# Reading an antibody interface on a DUF2188 domain

How can an antibody cover exposed nonpolar side chains when acidic and basic ones lie close beside them? That is the problem posed by this site on a DUF2188 domain-containing protein from Actinomycetes, where helix, strand and loop residues form one surface. The binder is an antibody Fv with a heavy chain (HC) and a light chain (LC). All structures and outcomes here are computed, and none has been measured.

Target sequence: MPGRPDPAGTSEGPAGGAAADAPWTWRYETADGHVTGHSETFDSQSDAETWLGTEFEDLLEHGVDKVTLLEGERVAYGMSLHES

Starting Fv: VH: QVQLQESGAELMKPGASVKLSCKTSGYTFTKYFIEWLKQRPGHGLEWVGEITPKNGLTKYNEKFKGRATFTADTSSNMAYMQLSSLTTEDSAIYYCARAEIDSIRGMDYWGQGTSVTVSS VL: DIVMTQSPSSLSVSAGEKVTLSCKSSQSLLLFVKNLNFLAWYQQKPGQAPKLLIYGASTRYSGVPDRFTGSGSGTDFTLTISSVQAEDLAVYYCQNYHDTPYTFGAGTKLELK

Predicted structure:
Amino acid sequence: MPGRPDPAGTSEGPAGGAAADAPWTWRYETADGHVTGHSETFDSQSDAETWLGTEFEDLLEHGVDKVTLLEGERVAYGMSLHES
Amino acid sequence: QVQLQESGAELMKPGASVKLSCKTSGYTFTKYFIEWLKQRPGHGLEWVGEITPKNGLTKYNEKFKGRATFTADTSSNMAYMQLSSLTTEDSAIYYCARAEIDSIRGMDYWGQGTSVTVSS
Amino acid sequence: DIVMTQSPSSLSVSAGEKVTLSCKSSQSLLLFVKNLNFLAWYQQKPGQAPKLLIYGASTRYSGVPDRFTGSGSGTDFTLTISSVQAEDLAVYYCQNYHDTPYTFGAGTKLELK
């Protein structure tokens, strides 16, 4: 399953802090650091993480090596999809 | 050598504002979060929040929202925390620490701490 | 907020003894997809900043002596010091770093007899 393209109309990410709830997304990356796409949006970190648990094998098969969890534009963390 | 050097002790009055600094060296500043922590004597550690120096985005503990403000200057490798409307409950040691953005690790280097005393 | 509960609050032991410190979180810190726990342990000696000992519940940070062992998963975590040394006099904190706000336990104070 290919990575999702960036959703249209998401360029208005929050400037940080308290203004509005930002959606949670995964950013897809190759081992050399190239961004290849983004997931759909999620209402919570937990939802994003649960979704990743069901999708990570498909992401690996489609060339995604690393994912970065975002709250809007803020990075929460990044991790490799490969074993240790 | 990785180093986070914090500014010196502050003696403050209630209602004032204080700005603390954290000078970093020995590593790539934009690859790490800067975390701010509060430690009151006998009360353990409390997370104030974090800044992502590369883009200036912040996340605050709700307990400090509206009073704490983080900034970072990537040209000087400096991070700052301003805390306003001080009360005696703000008397504490404040730490800056780093956490690597692209890994799932804890806060591996800490500053030496800045003592803030708020007294009437 | 995730509450981190540490026990005991303090203990006093002789050098060379094995000690076990408990940390419990009010919610799971486990990321199932990688079997990773967002749990860290810190040591704070008197007058010093905390130092990272363990991350990922069980991974020893560089330079940490192998007498320090982290274990547990989900909501129940343990720090074991296999043979306490004089320099281990400190307060030990566990930390949630999964959900913001990141939260710490109240600490376990280790004293040597």

Numbering runs sequentially along each chain and follows no antibody scheme. Residues marked HC or LC belong to the binder, and all others to the target. Each variant is compared with the parent sequence, the best design up to that point.

## 1. HC L57F, K59H and S103Y with LC K34N

HC Leu57 rests against Glu73 and Arg74, and HC Lys59 forms a salt bridge with Glu71 while lying against Arg74. HC Ser103 grazes Tyr77 and Gly78. LC Lys34 touches Met79 and hydrogen-bonds to the backbone of Ser80 and His82. What happens when all four change?

The result is a large predicted loss, and the parent sequence stays. The pose shifts: HC Phe57 meets Gly13 and Glu73, HC His59 lacks the salt bridge, HC Tyr103 only brushes Gly78, and LC Asn34 makes neither backbone bond. Losing the lysines' polar contacts is a plausible cause, but no single mutation can be blamed.

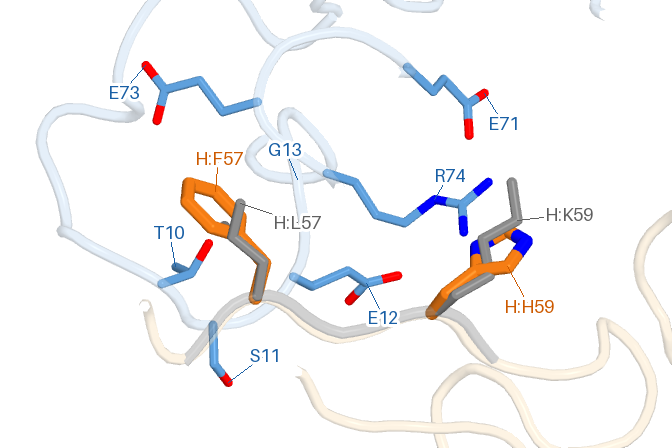
HC L57F and K59H near target Gly13, Glu71, Glu73 and Arg74, with the old binder laid onto the new pose, old side chains gray, new ones orange and target residues blue. Dashes in these pictures mark polar contacts in a single prediction; some don't hold up in repeat predictions, and the text doesn't count them.

## 2. LC D99I

LC Asp99, in CDR-L3, makes only faint contact with Gln45. How does isoleucine fare there?

This mutation is predicted to stabilize the complex and enters the parent sequence. LC Ile99 settles against Gln45 as the pose shifts, although LC His98 gives up a hydrogen bond to that residue. The benefit may come from removing a negative charge near the helix that carries Glu49.

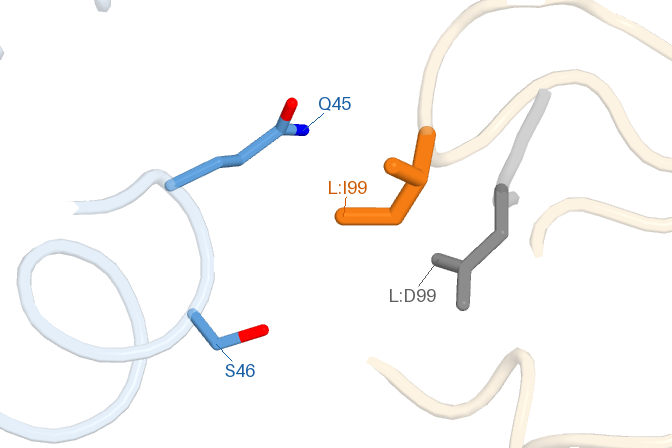
LC D99I beside target Gln45 and Ser46.

## 3. HC N55D

HC Asn55, in CDR-H2, just reaches Glu73. What does an acid of the same size do?

It brings a predicted gain and is carried forward. HC Asp55 still only skims Glu73, and like charges would ordinarily repel, so the contacts do not explain the improvement.

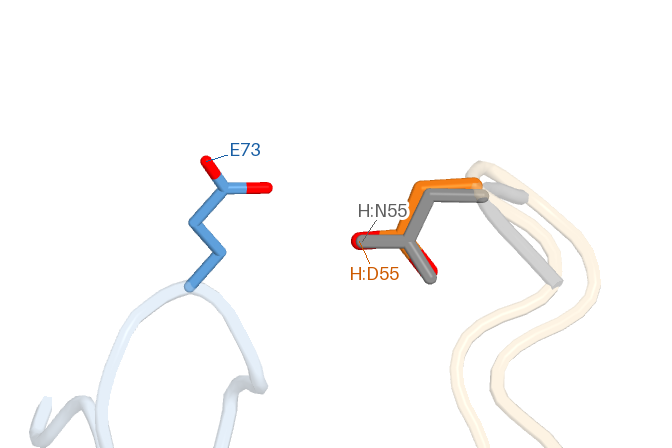
HC N55D near target Glu73.

## 4. HC L57K

HC Leu57 lies against the oppositely charged pair Glu73 and Arg74. What follows from making it a lysine?

Predicted stability is essentially unchanged, so leucine stays. HC Lys57 forms a salt bridge with Glu73 and still leans on Arg74. An exposed ion pair may do little more than repay the cost of displacing water.

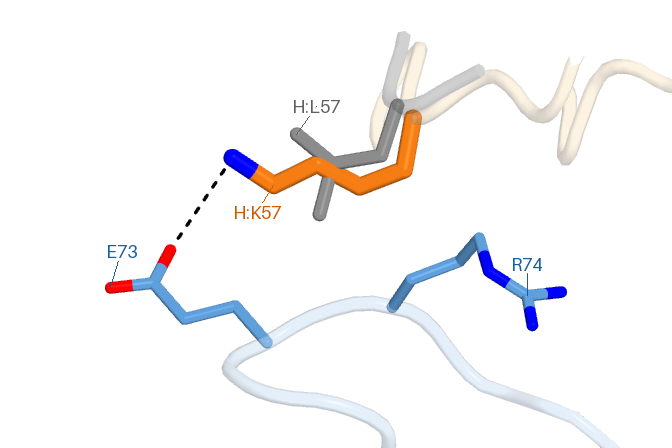
HC L57K with target Glu73 and Arg74.

## 5. HC F33L

HC Phe33, in CDR-H1, sits against Val75 on a target strand. How does leucine compare?

The swap is predicted to destabilize the complex and is dropped. HC Leu33 barely reaches Val75 and Ala76. Nonpolar character alone seems insufficient, and the ring's size probably closes a gap that leucine leaves open.

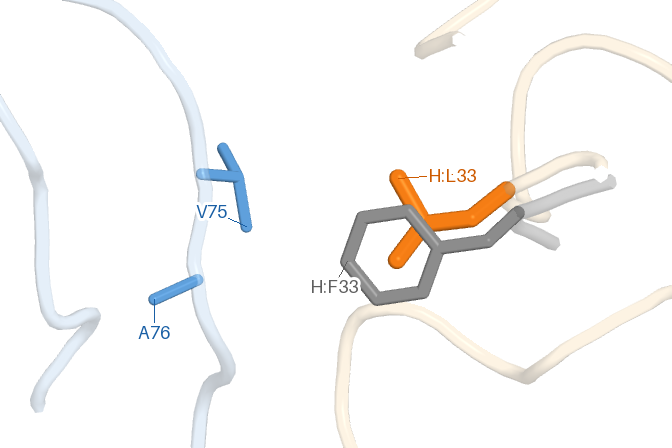
HC F33L facing target Val75 and Ala76.

## 6. HC I104L

HC Ile104, in CDR-H3, nestles against Tyr77 and Met79. Does moving its branch point matter?

The prediction is level, and the parent sequence keeps isoleucine. HC Leu104 touches the same residues, which suggests that this patch accepts either shape of hydrocarbon.

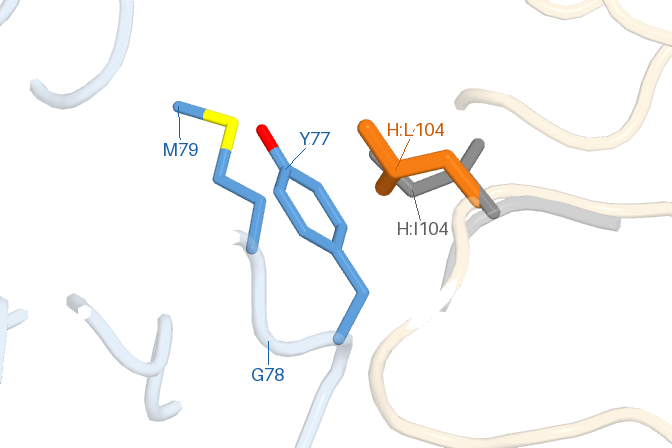
HC I104L among target Tyr77, Gly78 and Met79.

## 7. LC L31M, V33F, K34W and H98R

LC Leu31 contacts Glu49 and Met79, while LC Val33 covers Leu52, Gly53 and Phe56. LC Lys34 touches Phe56 and Met79 and bonds to the backbone of Ser80 and His82. LC His98 lies against Glu49, hydrogen-bonding to it and, through its backbone, to Gln45. What is the effect of larger side chains here?

Together they give a predicted loss and are set aside. LC Phe33 adds Leu81, LC Trp34 spreads onto Trp26, Leu52, Val67 and Tyr77, and LC Arg98 forms a salt bridge with Glu49. However, LC Met31 misses Met79, and the His82 bond disappears. Crowding or those lost contacts may outweigh the additions, though the four effects cannot be separated.

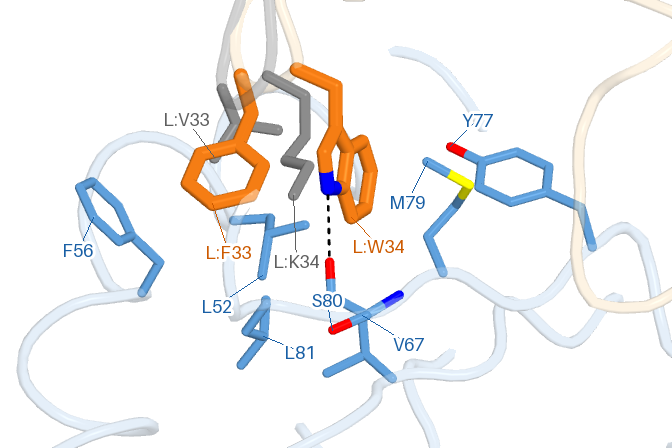
LC K34W and V33F with target Leu52, Phe56, Val67, Tyr77, Met79, Ser80 and Leu81.

## 8. HC L57K and I104L with LC F32P and Y102F

HC Leu57 contacts Glu73 and Arg74, and HC Ile104 contacts Tyr77 and Met79. LC Phe32 has no consistent target partner, and LC Tyr102 grazes Ala76. How do these mutations behave together?

The combination is predicted to stabilize the complex, and all four join the parent sequence. HC Lys57 pairs with Glu73, and HC Leu104 keeps the same neighbors. LC Pro32 brushes Glu49, while LC Phe102 makes no lasting contact. Elsewhere, HC Phe33 gains Ala76, HC Asp102 gains Gly78, and LC Val33 gains Met79.

Each HC mutation is neutral alone, so the gain likely involves the LC pair or an interplay among the four. Proline might steady CDR-L1, but no variant isolates it.

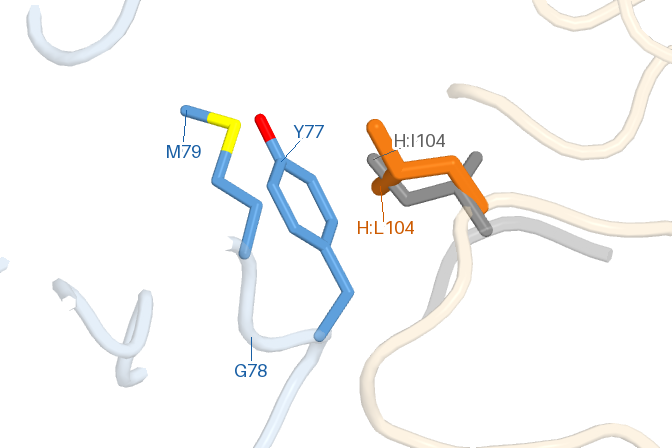
HC I104L beside target Tyr77, Gly78 and Met79.

## 9. HC F33P

HC Phe33 now covers both Val75 and Ala76. What does proline do in its place?

A large predicted loss follows, so phenylalanine remains. HC Pro33 has no sustained contact with the target. HC Asp102 leaves Gly78 and HC Leu104 leaves Met79, although HC Lys57 moves against Glu73. As with leucine, the smaller side chain probably fails to reach the strand, and proline may also distort the backbone.

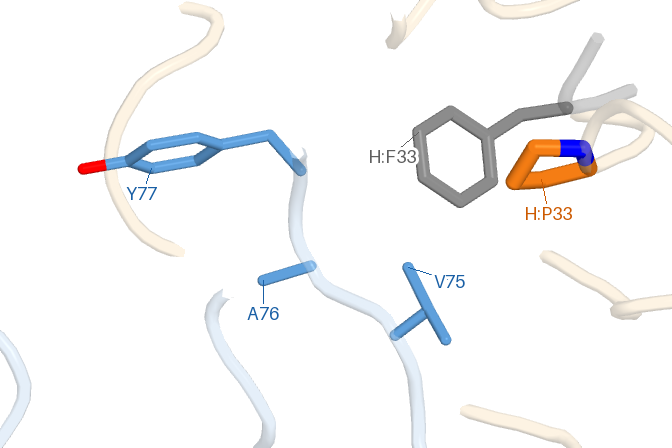
HC F33P opposite target Val75, Ala76 and Tyr77.

## 10. HC K59R

HC Lys59 pairs with Glu71 while resting against the like-charged Arg74. Are lysine and arginine interchangeable here?

Arginine is predicted to destabilize the complex and is not kept. HC Arg59 stays beside Arg74 but loses the Glu71 salt bridge, apparently leaving the repulsion without its compensation. HC Asp102 also slips off Gly78, and LC Val33 off Gly53.

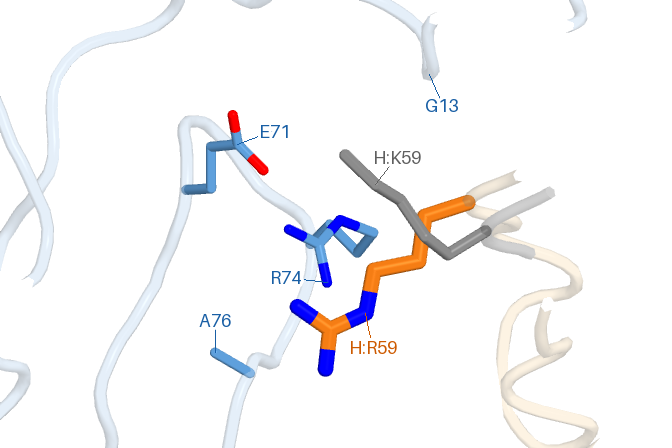
HC K59R near target Glu71 and Arg74.

## 11. LC V33D

LC Val33, in CDR-L1, touches Leu52, Gly53, Phe56 and Met79. How does aspartate suit this position?

The variant shows a predicted loss, and valine stays. LC Asp33 retains only Gly53. Its neighbor LC Lys34 loses Met79 and the Ser80 bond, and HC Asp102 loses Gly78. A carboxylate is costly to bury among nonpolar groups, which probably unsettles the loop.

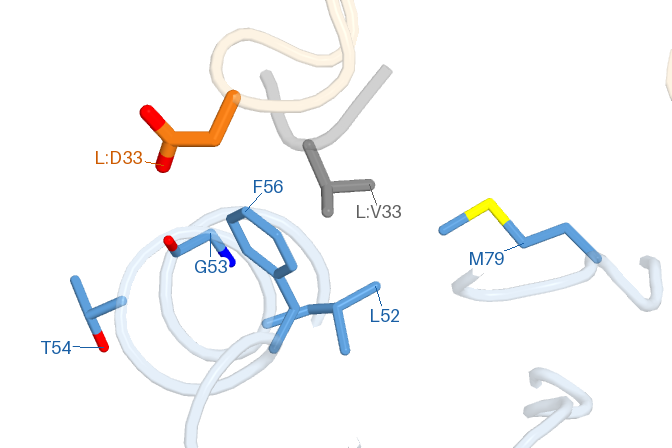
LC V33D facing target Leu52, Gly53, Phe56 and Met79.

## 12. LC I99Q

LC Ile99 by now only brushes Gln45 and Ser46. What changes with a neutral polar side chain?

There is no clear predicted gain or loss, and isoleucine is retained. LC Gln99 hydrogen-bonds to Ser46. Since both uncharged residues serve about equally, the earlier gain more likely reflects removing aspartate than adding hydrocarbon.

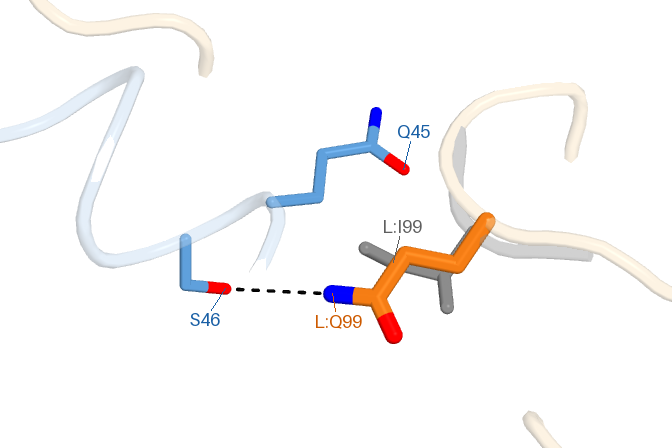
LC I99Q with target Gln45 and Ser46.

## 13. HC D102S

HC Asp102, in CDR-H3, forms a salt bridge with Lys66 and lies against Gly78. What happens with serine?

This mutation is predicted to destabilize the complex, so aspartate remains. HC Ser102 merely skims Gly78 and Met79, and LC Val33 loses Gly53. The likely cost is the missing charge partner for Lys66.

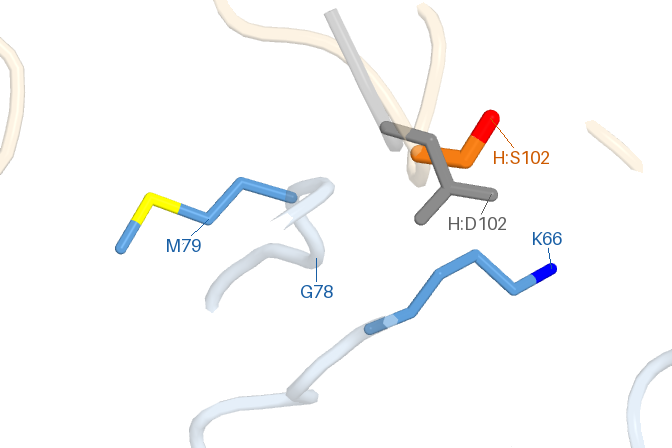
HC D102S near target Lys66, Gly78 and Met79.

## 14. LC H98S

LC His98 uses its side chain to touch and hydrogen-bond to Glu49, and its backbone to bond to Gln45. How does serine compare?

The predicted effect is neutral, and the parent sequence stands. LC Ser98 keeps the backbone bond but gives up Glu49, while LC Val33 loses Gly53. The histidine side chain appears to contribute little, perhaps because water serves Glu49 equally well.

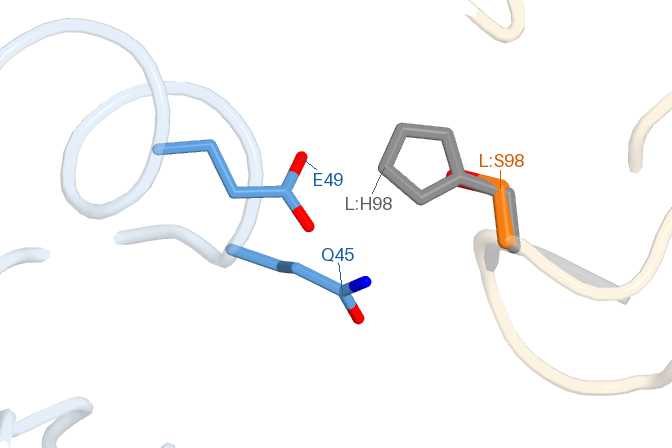
LC H98S beside target Gln45 and Glu49.

## 15. HC F33Y, K59D and L104T with LC I99P

HC Phe33 covers Val75 and Ala76, HC Lys59 pairs with Glu71 beside Arg74, and HC Leu104 meets Tyr77 and Met79. LC Ile99 lightly touches Gln45 and Ser46. Where does changing all four lead?

It leads to a large predicted loss, and none is adopted. The modelled pose is too uncertain to assign contacts. An acid near Glu71 and a smaller, more polar residue at the Tyr77 patch are plausible liabilities, but no mutation is tested alone.

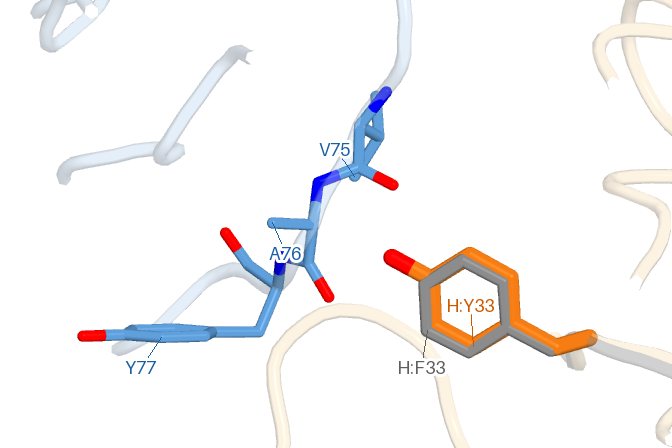
HC F33Y near target Val75, Ala76 and Tyr77, with the variant laid onto the earlier design's pose.

## The resulting design

Variant 8 is the best overall, with a large predicted gain over the start and a confidently modelled interface. It carries HC N55D, L57K and I104L, and LC F32P, D99I and Y102F.

Final Fv: VH: QVQLQESGAELMKPGASVKLSCKTSGYTFTKYFIEWLKQRPGHGLEWVGEITPKDGKTKYNEKFKGRATFTADTSSNMAYMQLSSLTTEDSAIYYCARAEIDSLRGMDYWGQGTSVTVSS VL: DIVMTQSPSSLSVSAGEKVTLSCKSSQSLLLPVKNLNFLAWYQQKPGQAPKLLIYGASTRYSGVPDRFTGSGSGTDFTLTISSVQAEDLAVYYCQNYHITPFTFGAGTKLELK

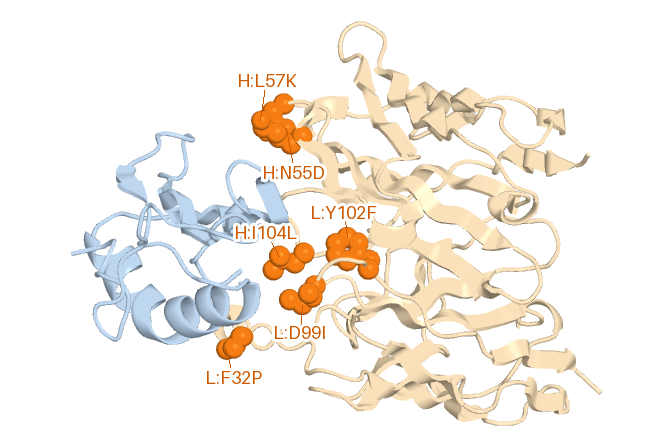
The whole final complex, with the target pale blue, the binder pale orange and side chains that differ from the start as orange spheres.

## What this target asks of a binder

The predictions favor nonpolar cover in three places: phenylalanine at HC 33 over Val75 and Ala76, leucine or isoleucine at HC 104 against Tyr77 and Met79, and valine at LC 33 against Leu52 and Phe56. They also favor lysine at HC 59 for Glu71 and aspartate at HC 102 for Lys66.

Other modelled contacts persist without being tested singly. HC Glu50 pairs with Arg74, HC Ile101 bonds backbone to backbone with Gly78, LC Leu31 meets Glu49 and Met79, LC Phe38 meets Tyr77, and LC Lys34 bonds to the backbone of Ser80 and His82.

The edges look more tolerant, accepting leucine or lysine at HC 57, histidine or serine at LC 98, and isoleucine or glutamine at LC 99. Aspartate is preferred to asparagine at HC 55, for unclear reasons.

The predictions argue against shrinking HC 33, placing aspartate at LC 33 or LC 99, removing the charge at HC 102, or replacing HC Lys59 even with arginine. They also caution against enlarging several LC side chains at once, since broader contact need not bring a predicted gain.